The target was a TIR domain-containing protein from Clostridium.

Target sequence: MKTYNIFISHAWDYNSDYYRLVEKLKNEPYFYFKNYSVPEHDALKTKTDKELEEALYRQIAPVSAVLIIAGMYYNHRKWIQKEIEIAQFYNKPIIVIKPWGAERLPSELNNFVQVNWQINSIVNAIKTYS

Starting nanobody sequence: QVQLQESGGGLVQPGGSLRLSCAASGSISRLLAMGWYRQTPGNQRELVATINRAGFARYADSLKGRFTISRENAENTVYLQMNSLKPEDTAIYYCKYRVILPGFRTEDYWGQGTQVTVSS

Backbone model:
Amino acid sequence: MKTYNIFISHAWDYNSDYYRLVEKLKNEPYFYFKNYSVPEHDALKTKTDKELEEALYRQIAPVSAVLIIAGMYYNHRKWIQKEIEIAQFYNKPIIVIKPWGAERLPSELNNFVQVNWQINSIVNAIKTYS
Amino acid sequence: QVQLQESGGGLVQPGGSLRLSCAASGSISRLLAMGWYRQTPGNQRELVATINRAGFARYADSLKGRFTISRENAENTVYLQMNSLKPEDTAIYYCKYRVILPGFRTEDYWGQGTQVTVSS
Repeated sequence: MKTYNIFISHAWDYNSDYYRLVEKLKNEPYFYFKNYSVPEHDALKTKTDKELEEALYRQIAPVSAVLIIAGMYYNHRKWIQKEIEIAQFYNKPIIVIKPWGAERLPSELNNFVQVNWQINSIVNAIKTYS
Repeated sequence: QVQLQESGGGLVQPGGSLRLSCAASGSISRLLAMGWYRQTPGNQRELVATINRAGFARYADSLKGRFTISRENAENTVYLQMNSLKPEDTAIYYCKYRVILPGFRTEDYWGQGTQVTVSS
């Protein structure tokens, strides 16, 4: 029985999409994971961009996969790009969760593995690419 | 286009030290990583160490503590300090430079290699 270490790219924005995804993952039977996304209160304690970046390196280094909520990308481009680059440096799988409904996928993310906002698709992708 | 040139290889006795350097020419684009790989005859190239623009380094587990990777920002130069060298460190050492292209695609550039020989 495998436990997956997951980083969810959310650029320190703990909006409803982030929490919705975390709850979907928690509720999936027979899927076990650890959430390596930076906790909300720890992000508030970080004083500089350098300290935030160092935290991202620590959190991403041990993960099985990095998930990107595509709907958050344009409003948080600076930090999500940095999270992507850190994942690429560590050779981590990157899985893009497509925007809800009719929203367009950011064109910069087109070359990554993409899944719909459906728990079966997300969990299957984590298992396949980890 | 990026061209890489390694230097600093050579013959050294066991227990000795060498410092490899790699200079990159061409476009100063979005650098993801610079690093060192090594290859012995009949084998695949294996990772020695990599370093990114922010100074974070990765090492092959077996080499940590003896080898140190570093870089010089102004000249796109990467260094490998090799201490306590052993005969099993004998190999061709290659510099590699990885860049990020539009859409987060990556492209690797390799140097021509420099021979390191550790022998009595």

All structures and binding outcomes here were predicted by computation, and none was measured.

The first trial put isoleucine in place of Arg58, in the binder's CDR2, and outperformed the starting design in silico. Both side chains lay against the target's Phe89 and Tyr90, so the partners did not change. A compact hydrocarbon probably suited this aromatic patch better than a long, charged side chain. The mutant became the reference, the design on which mutations were made and judged until another surpassed it.

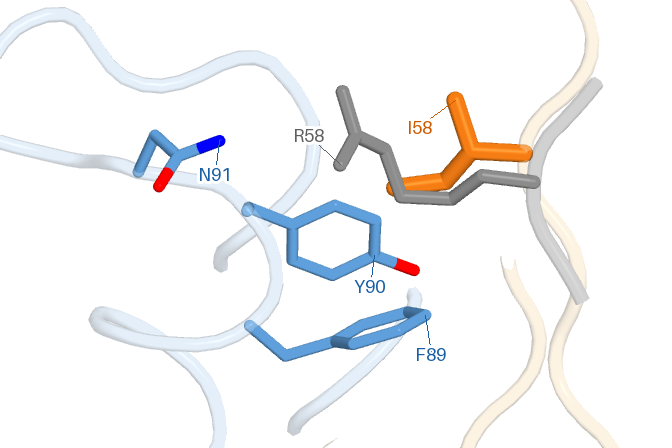
Isoleucine (orange) in place of Arg58 (gray), with the target's Phe89, Tyr90 and Asn91 in blue. Only one of the repeated predictions is pictured each time, with dashes for its possible hydrogen bonds; the description keeps to bonds found in a majority of the models.

Lysine in place of Leu32, in CDR1, brought a large predicted loss. The leucine had nestled against the target's Glu85, Gln88 and Phe89, whereas lysine made only a salt bridge to Glu85. The binder's Arg30 lost its own bridge to that glutamate, and its Arg105 left target Asn111. The mutation apparently gave up useful packing just to exchange one salt bridge for another.

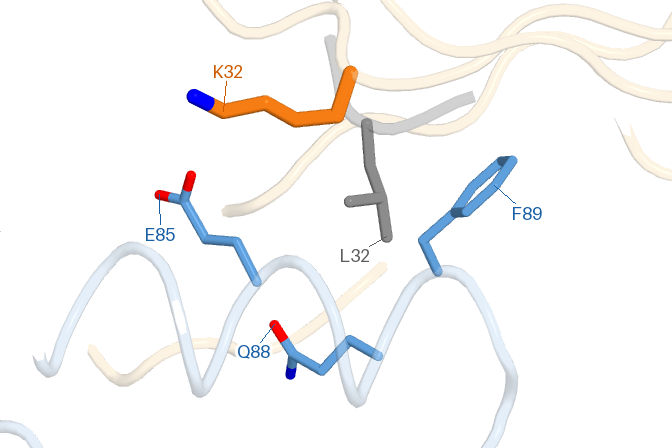
Lysine in place of Leu32, beside the target's Glu85, Gln88 and Phe89.

With serine in place of Phe104, in CDR3, the design underperformed the reference in silico. The ring had touched Gln81, Ile84, Gln88, Glu108, Leu109 and Phe112 of the target. Serine kept the backbone hydrogen bond to Gln88 and added a bond to the backbone of Glu108, but packed only against Phe112. Contacts also shifted elsewhere, notably in CDR2. The new polar bonding seemingly could not replace a large ring in this partly hydrophobic site.

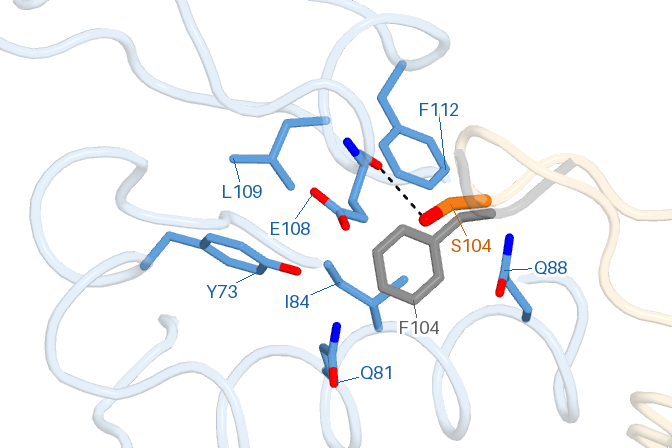
Serine in place of Phe104, among target residues including Ile84, Gln88, Glu108, Leu109 and Phe112.

Tyrosine in place of Thr50, in CDR2, underperformed by a wide margin in silico. Either residue contacted the target's Phe89. The binder's Arg98 gained a hydrogen bond to the backbone of target Gln88, but its Asn52 and Phe56 lost packing against target Tyr57 and Glu54, respectively. The bulkier side chain may have pushed the rest of the loop out of position.

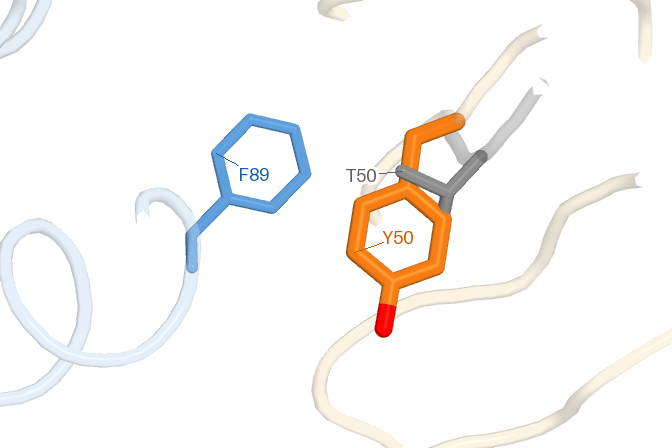
Tyrosine in place of Thr50, next to the target's Phe89.

Lysine in place of Arg105, in CDR3, left the prediction essentially unchanged. Each rested against the target's Asn111, suggesting that either long, basic side chain could supply the contact. The reference kept its arginine.

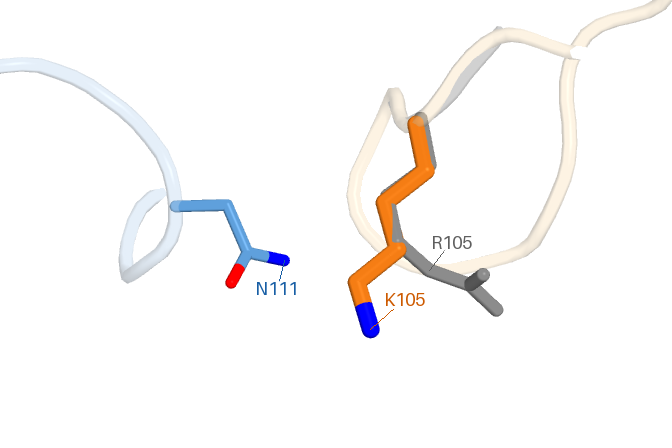
Lysine in place of Arg105, with the target's Asn111.

A trial of leucine in place of Thr106, also in CDR3, gave a predicted gain. Threonine had only grazed the target's Gln88, while leucine settled against it. The longer nonpolar side chain probably covered glutamine surface that threonine could hardly reach. This mutation was carried forward with Ile58 as the new reference.

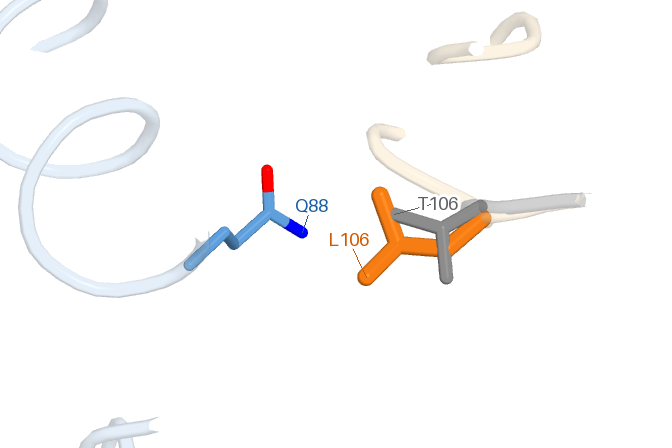
Leucine in place of Thr106, beside the target's Gln88.

Threonine in place of Ile58 produced a steep predicted loss. Isoleucine had covered the target's Phe89 and Tyr90, but the mutant could not be placed reliably on the target, so its contacts were unknown. One plausible reading was that a smaller, more polar residue offered the rings less packing surface than either isoleucine or the long stem of arginine.

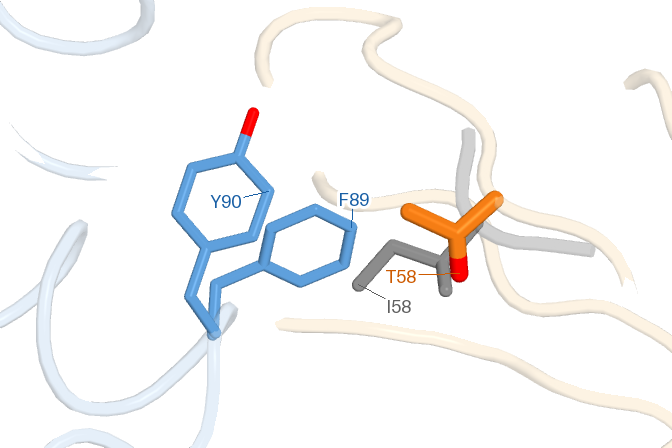
Threonine in place of Ile58, overlaid on the reference's pose with the target's Phe89 and Tyr90.

Tyrosine in place of Phe56, in CDR2, ran level with the reference in silico and was not adopted. Phenylalanine had contacted the target's Glu54 and Tyr57. Tyrosine retained only Tyr57, against which the binder's Asn52 no longer packed. Those lost contacts appeared to matter little, which also cast doubt on them as the whole explanation for the earlier result at binder position 50.

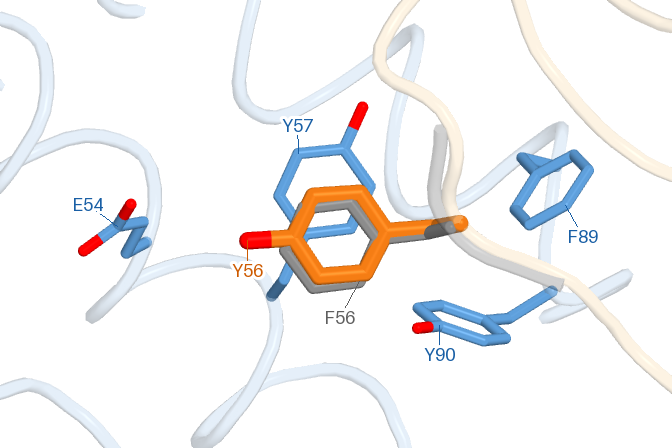
Tyrosine in place of Phe56, near the target's Glu54, Tyr57, Phe89 and Tyr90.

Arginine in place of Leu106 underperformed badly in silico. It still lay against the target's Gln88, and it added hydrogen bonds to that residue's backbone and to target Asn91. However, the binder's Ile100 came away from target Glu85, and its Phe104 stopped packing against Gln88. Accommodating arginine may have disturbed CDR3 more than the new bonds could repay.

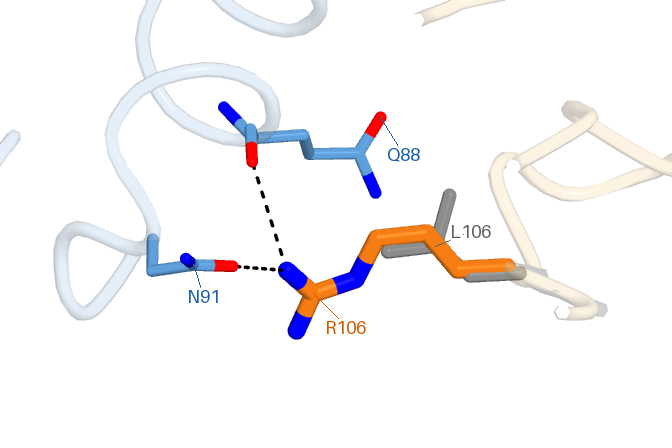
Arginine in place of Leu106, with the target's Gln88 and Asn91.

Lysine in place of Arg105 was tried again, now alongside Leu106, and gave neither a predicted gain nor a loss. Contact with the target's Asn111 persisted as before, so the neighbouring leucine did not seem to alter what this position needed. Arginine stayed.

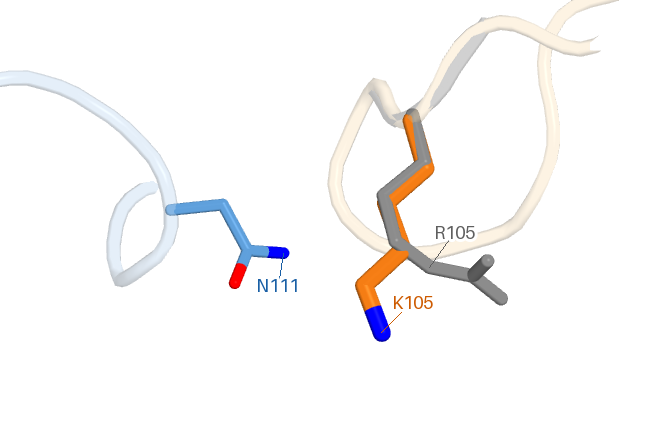
Lysine in place of Arg105, next to the target's Asn111.

With tyrosine in place of Arg30, in CDR1, the design roughly matched the reference in silico. The salt bridge to the target's Glu85 gave way to a hydrogen bond and packing against the same residue. A positive charge therefore seemed dispensable when the glutamate was engaged another way. The mutation was not kept.

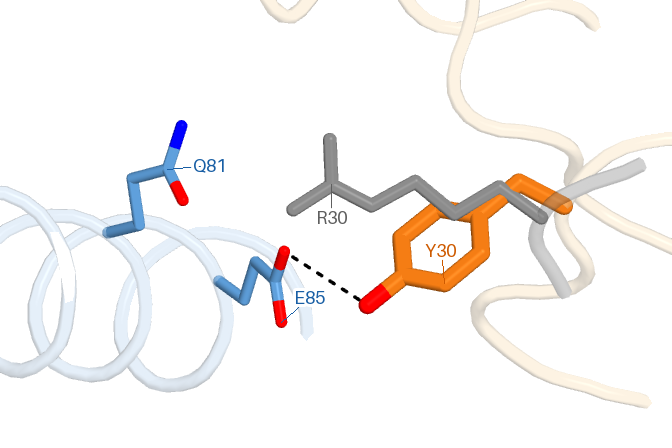
Tyrosine in place of Arg30, near the target's Gln81 and Glu85.

Methionine in place of Ala54, in CDR2, made no appreciable predicted difference and was set aside. It preserved alanine's contact with the target's Tyr57 and extended to target Glu53. The extra reach may have been worth little because it laid a flexible, nonpolar chain against a charged residue.

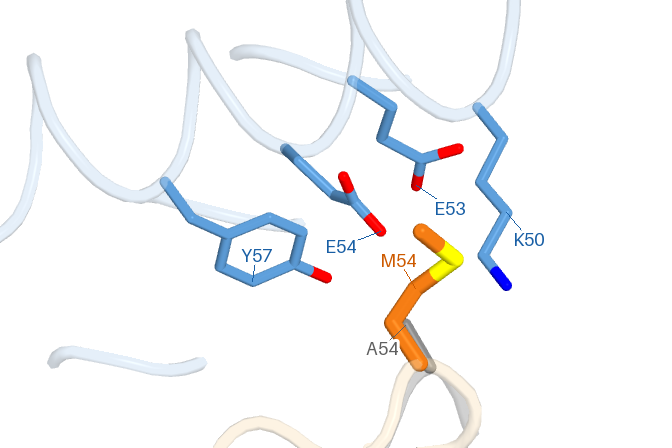
Methionine in place of Ala54, with the target's Lys50, Glu53, Glu54 and Tyr57.

Isoleucine in place of Phe56 was neutral in silico, leaving the reference as it stood. The side chain stayed on the target's Tyr57 and traded target Glu54 for Phe89. Together with the tyrosine trial, this suggested that the position accepted various bulky side chains and did not require a ring.

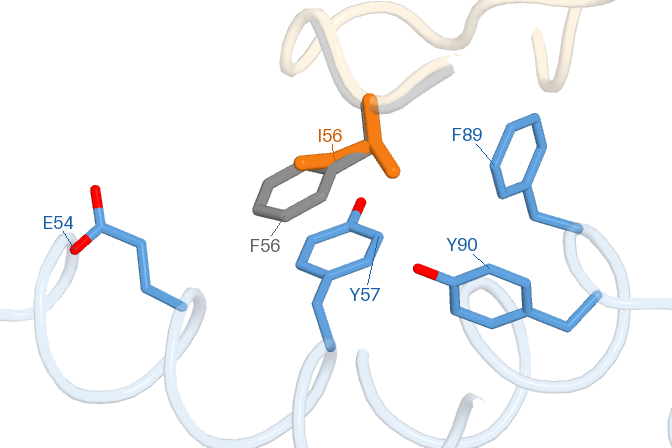
Isoleucine in place of Phe56, among the target's Glu54, Tyr57, Phe89 and Tyr90.

Asparagine in place of Leu32 led to a heavy predicted loss. Where leucine had met the target's Glu85, Gln88 and Phe89, asparagine held no consistent contact. In the binder's CDR3, Gly103 and Arg105 both lost their hold on target Asn111, and Phe104 lost its packing against target Gln88. As with lysine, a polar replacement seemed to remove a hydrophobic support on which CDR3 also depended.

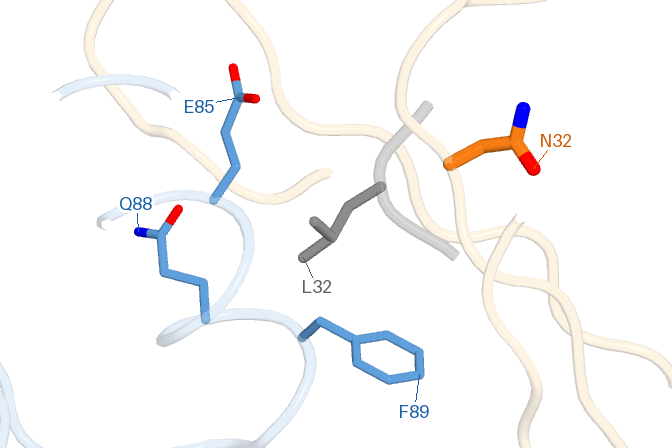
Asparagine in place of Leu32, beside the target's Glu85, Gln88 and Phe89.

The design with valine in place of Leu106 greatly underperformed in silico. Valine still touched the target's Gln88, and the binder's Arg98 gained a hydrogen bond to that residue's backbone, but its Phe104 no longer packed there. These modest shifts did not fully explain so large a loss. Valine and threonine are both short and branch near the backbone, so leucine's shape probably mattered beyond its hydrophobicity.

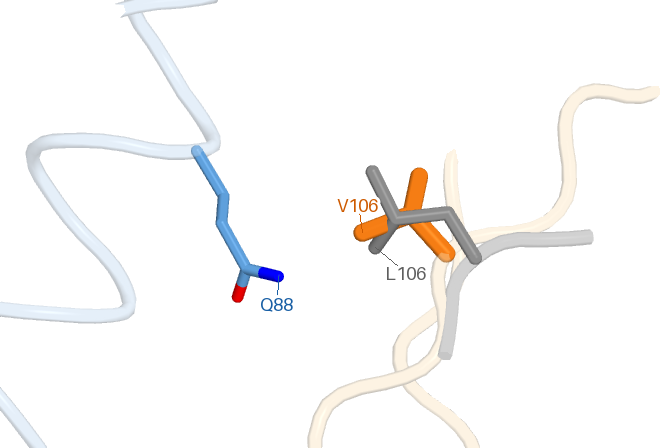
Valine in place of Leu106, with the target's Gln88.

Serine in place of Arg98, in CDR3, resulted in a large predicted loss. Arginine had formed a hydrogen bond to the target's Asn91, which serine was probably too short to reach. No dependable arrangement of the mutant complex emerged, so that explanation remained tentative.

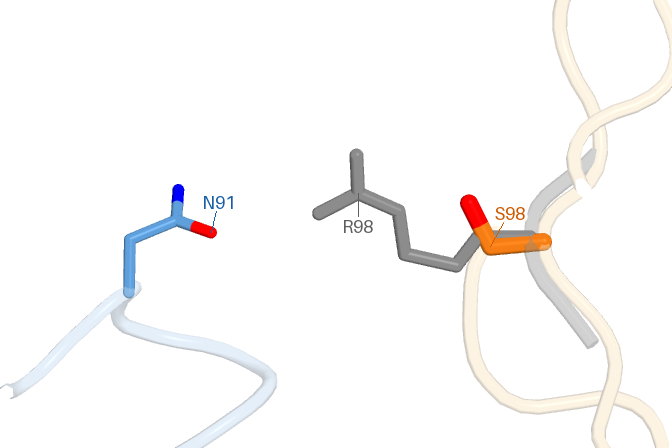
Serine in place of Arg98, overlaid on the reference's pose with the target's Asn91.

The best design overall carried isoleucine in place of Arg58 and leucine in place of Thr106. It far outperformed the starting nanobody in silico, and its interface was predicted with confidence.

Final sequence: QVQLQESGGGLVQPGGSLRLSCAASGSISRLLAMGWYRQTPGNQRELVATINRAGFAIYADSLKGRFTISRENAENTVYLQMNSLKPEDTAIYYCKYRVILPGFRLEDYWGQGTQVTVSS

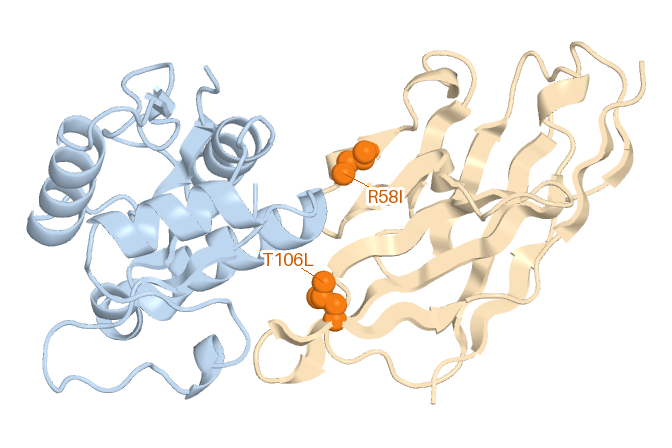
The whole final complex, with the target pale blue, the binder pale orange and the binder's changed side chains, Ile58 and Leu106, as orange spheres.

The predictions favored a binder that packed closely along the target helix bearing Glu85, Gln88, Phe89 and Tyr90. On the binder, that meant leucine at 32, a compact hydrophobic isoleucine at 58, a large ring at 104 reaching toward target Ile84, Leu109 and Phe112, and leucine's length and shape at 106. They also favored keeping a small residue at binder position 50, and arginine at 98 within reach of target Asn91. Binder positions 30, 54, 56 and 105 tolerated the replacements tried, each of which preserved a main contact, but offered no predicted gain. The changes to avoid, on this computed evidence, were polar or charged residues at 32, small polar ones at 58, 98 or 104, a bulky ring at 50, and short branched residues or arginine at 106. New hydrogen bonds or salt bridges did not make up for lost packing at the sensitive positions.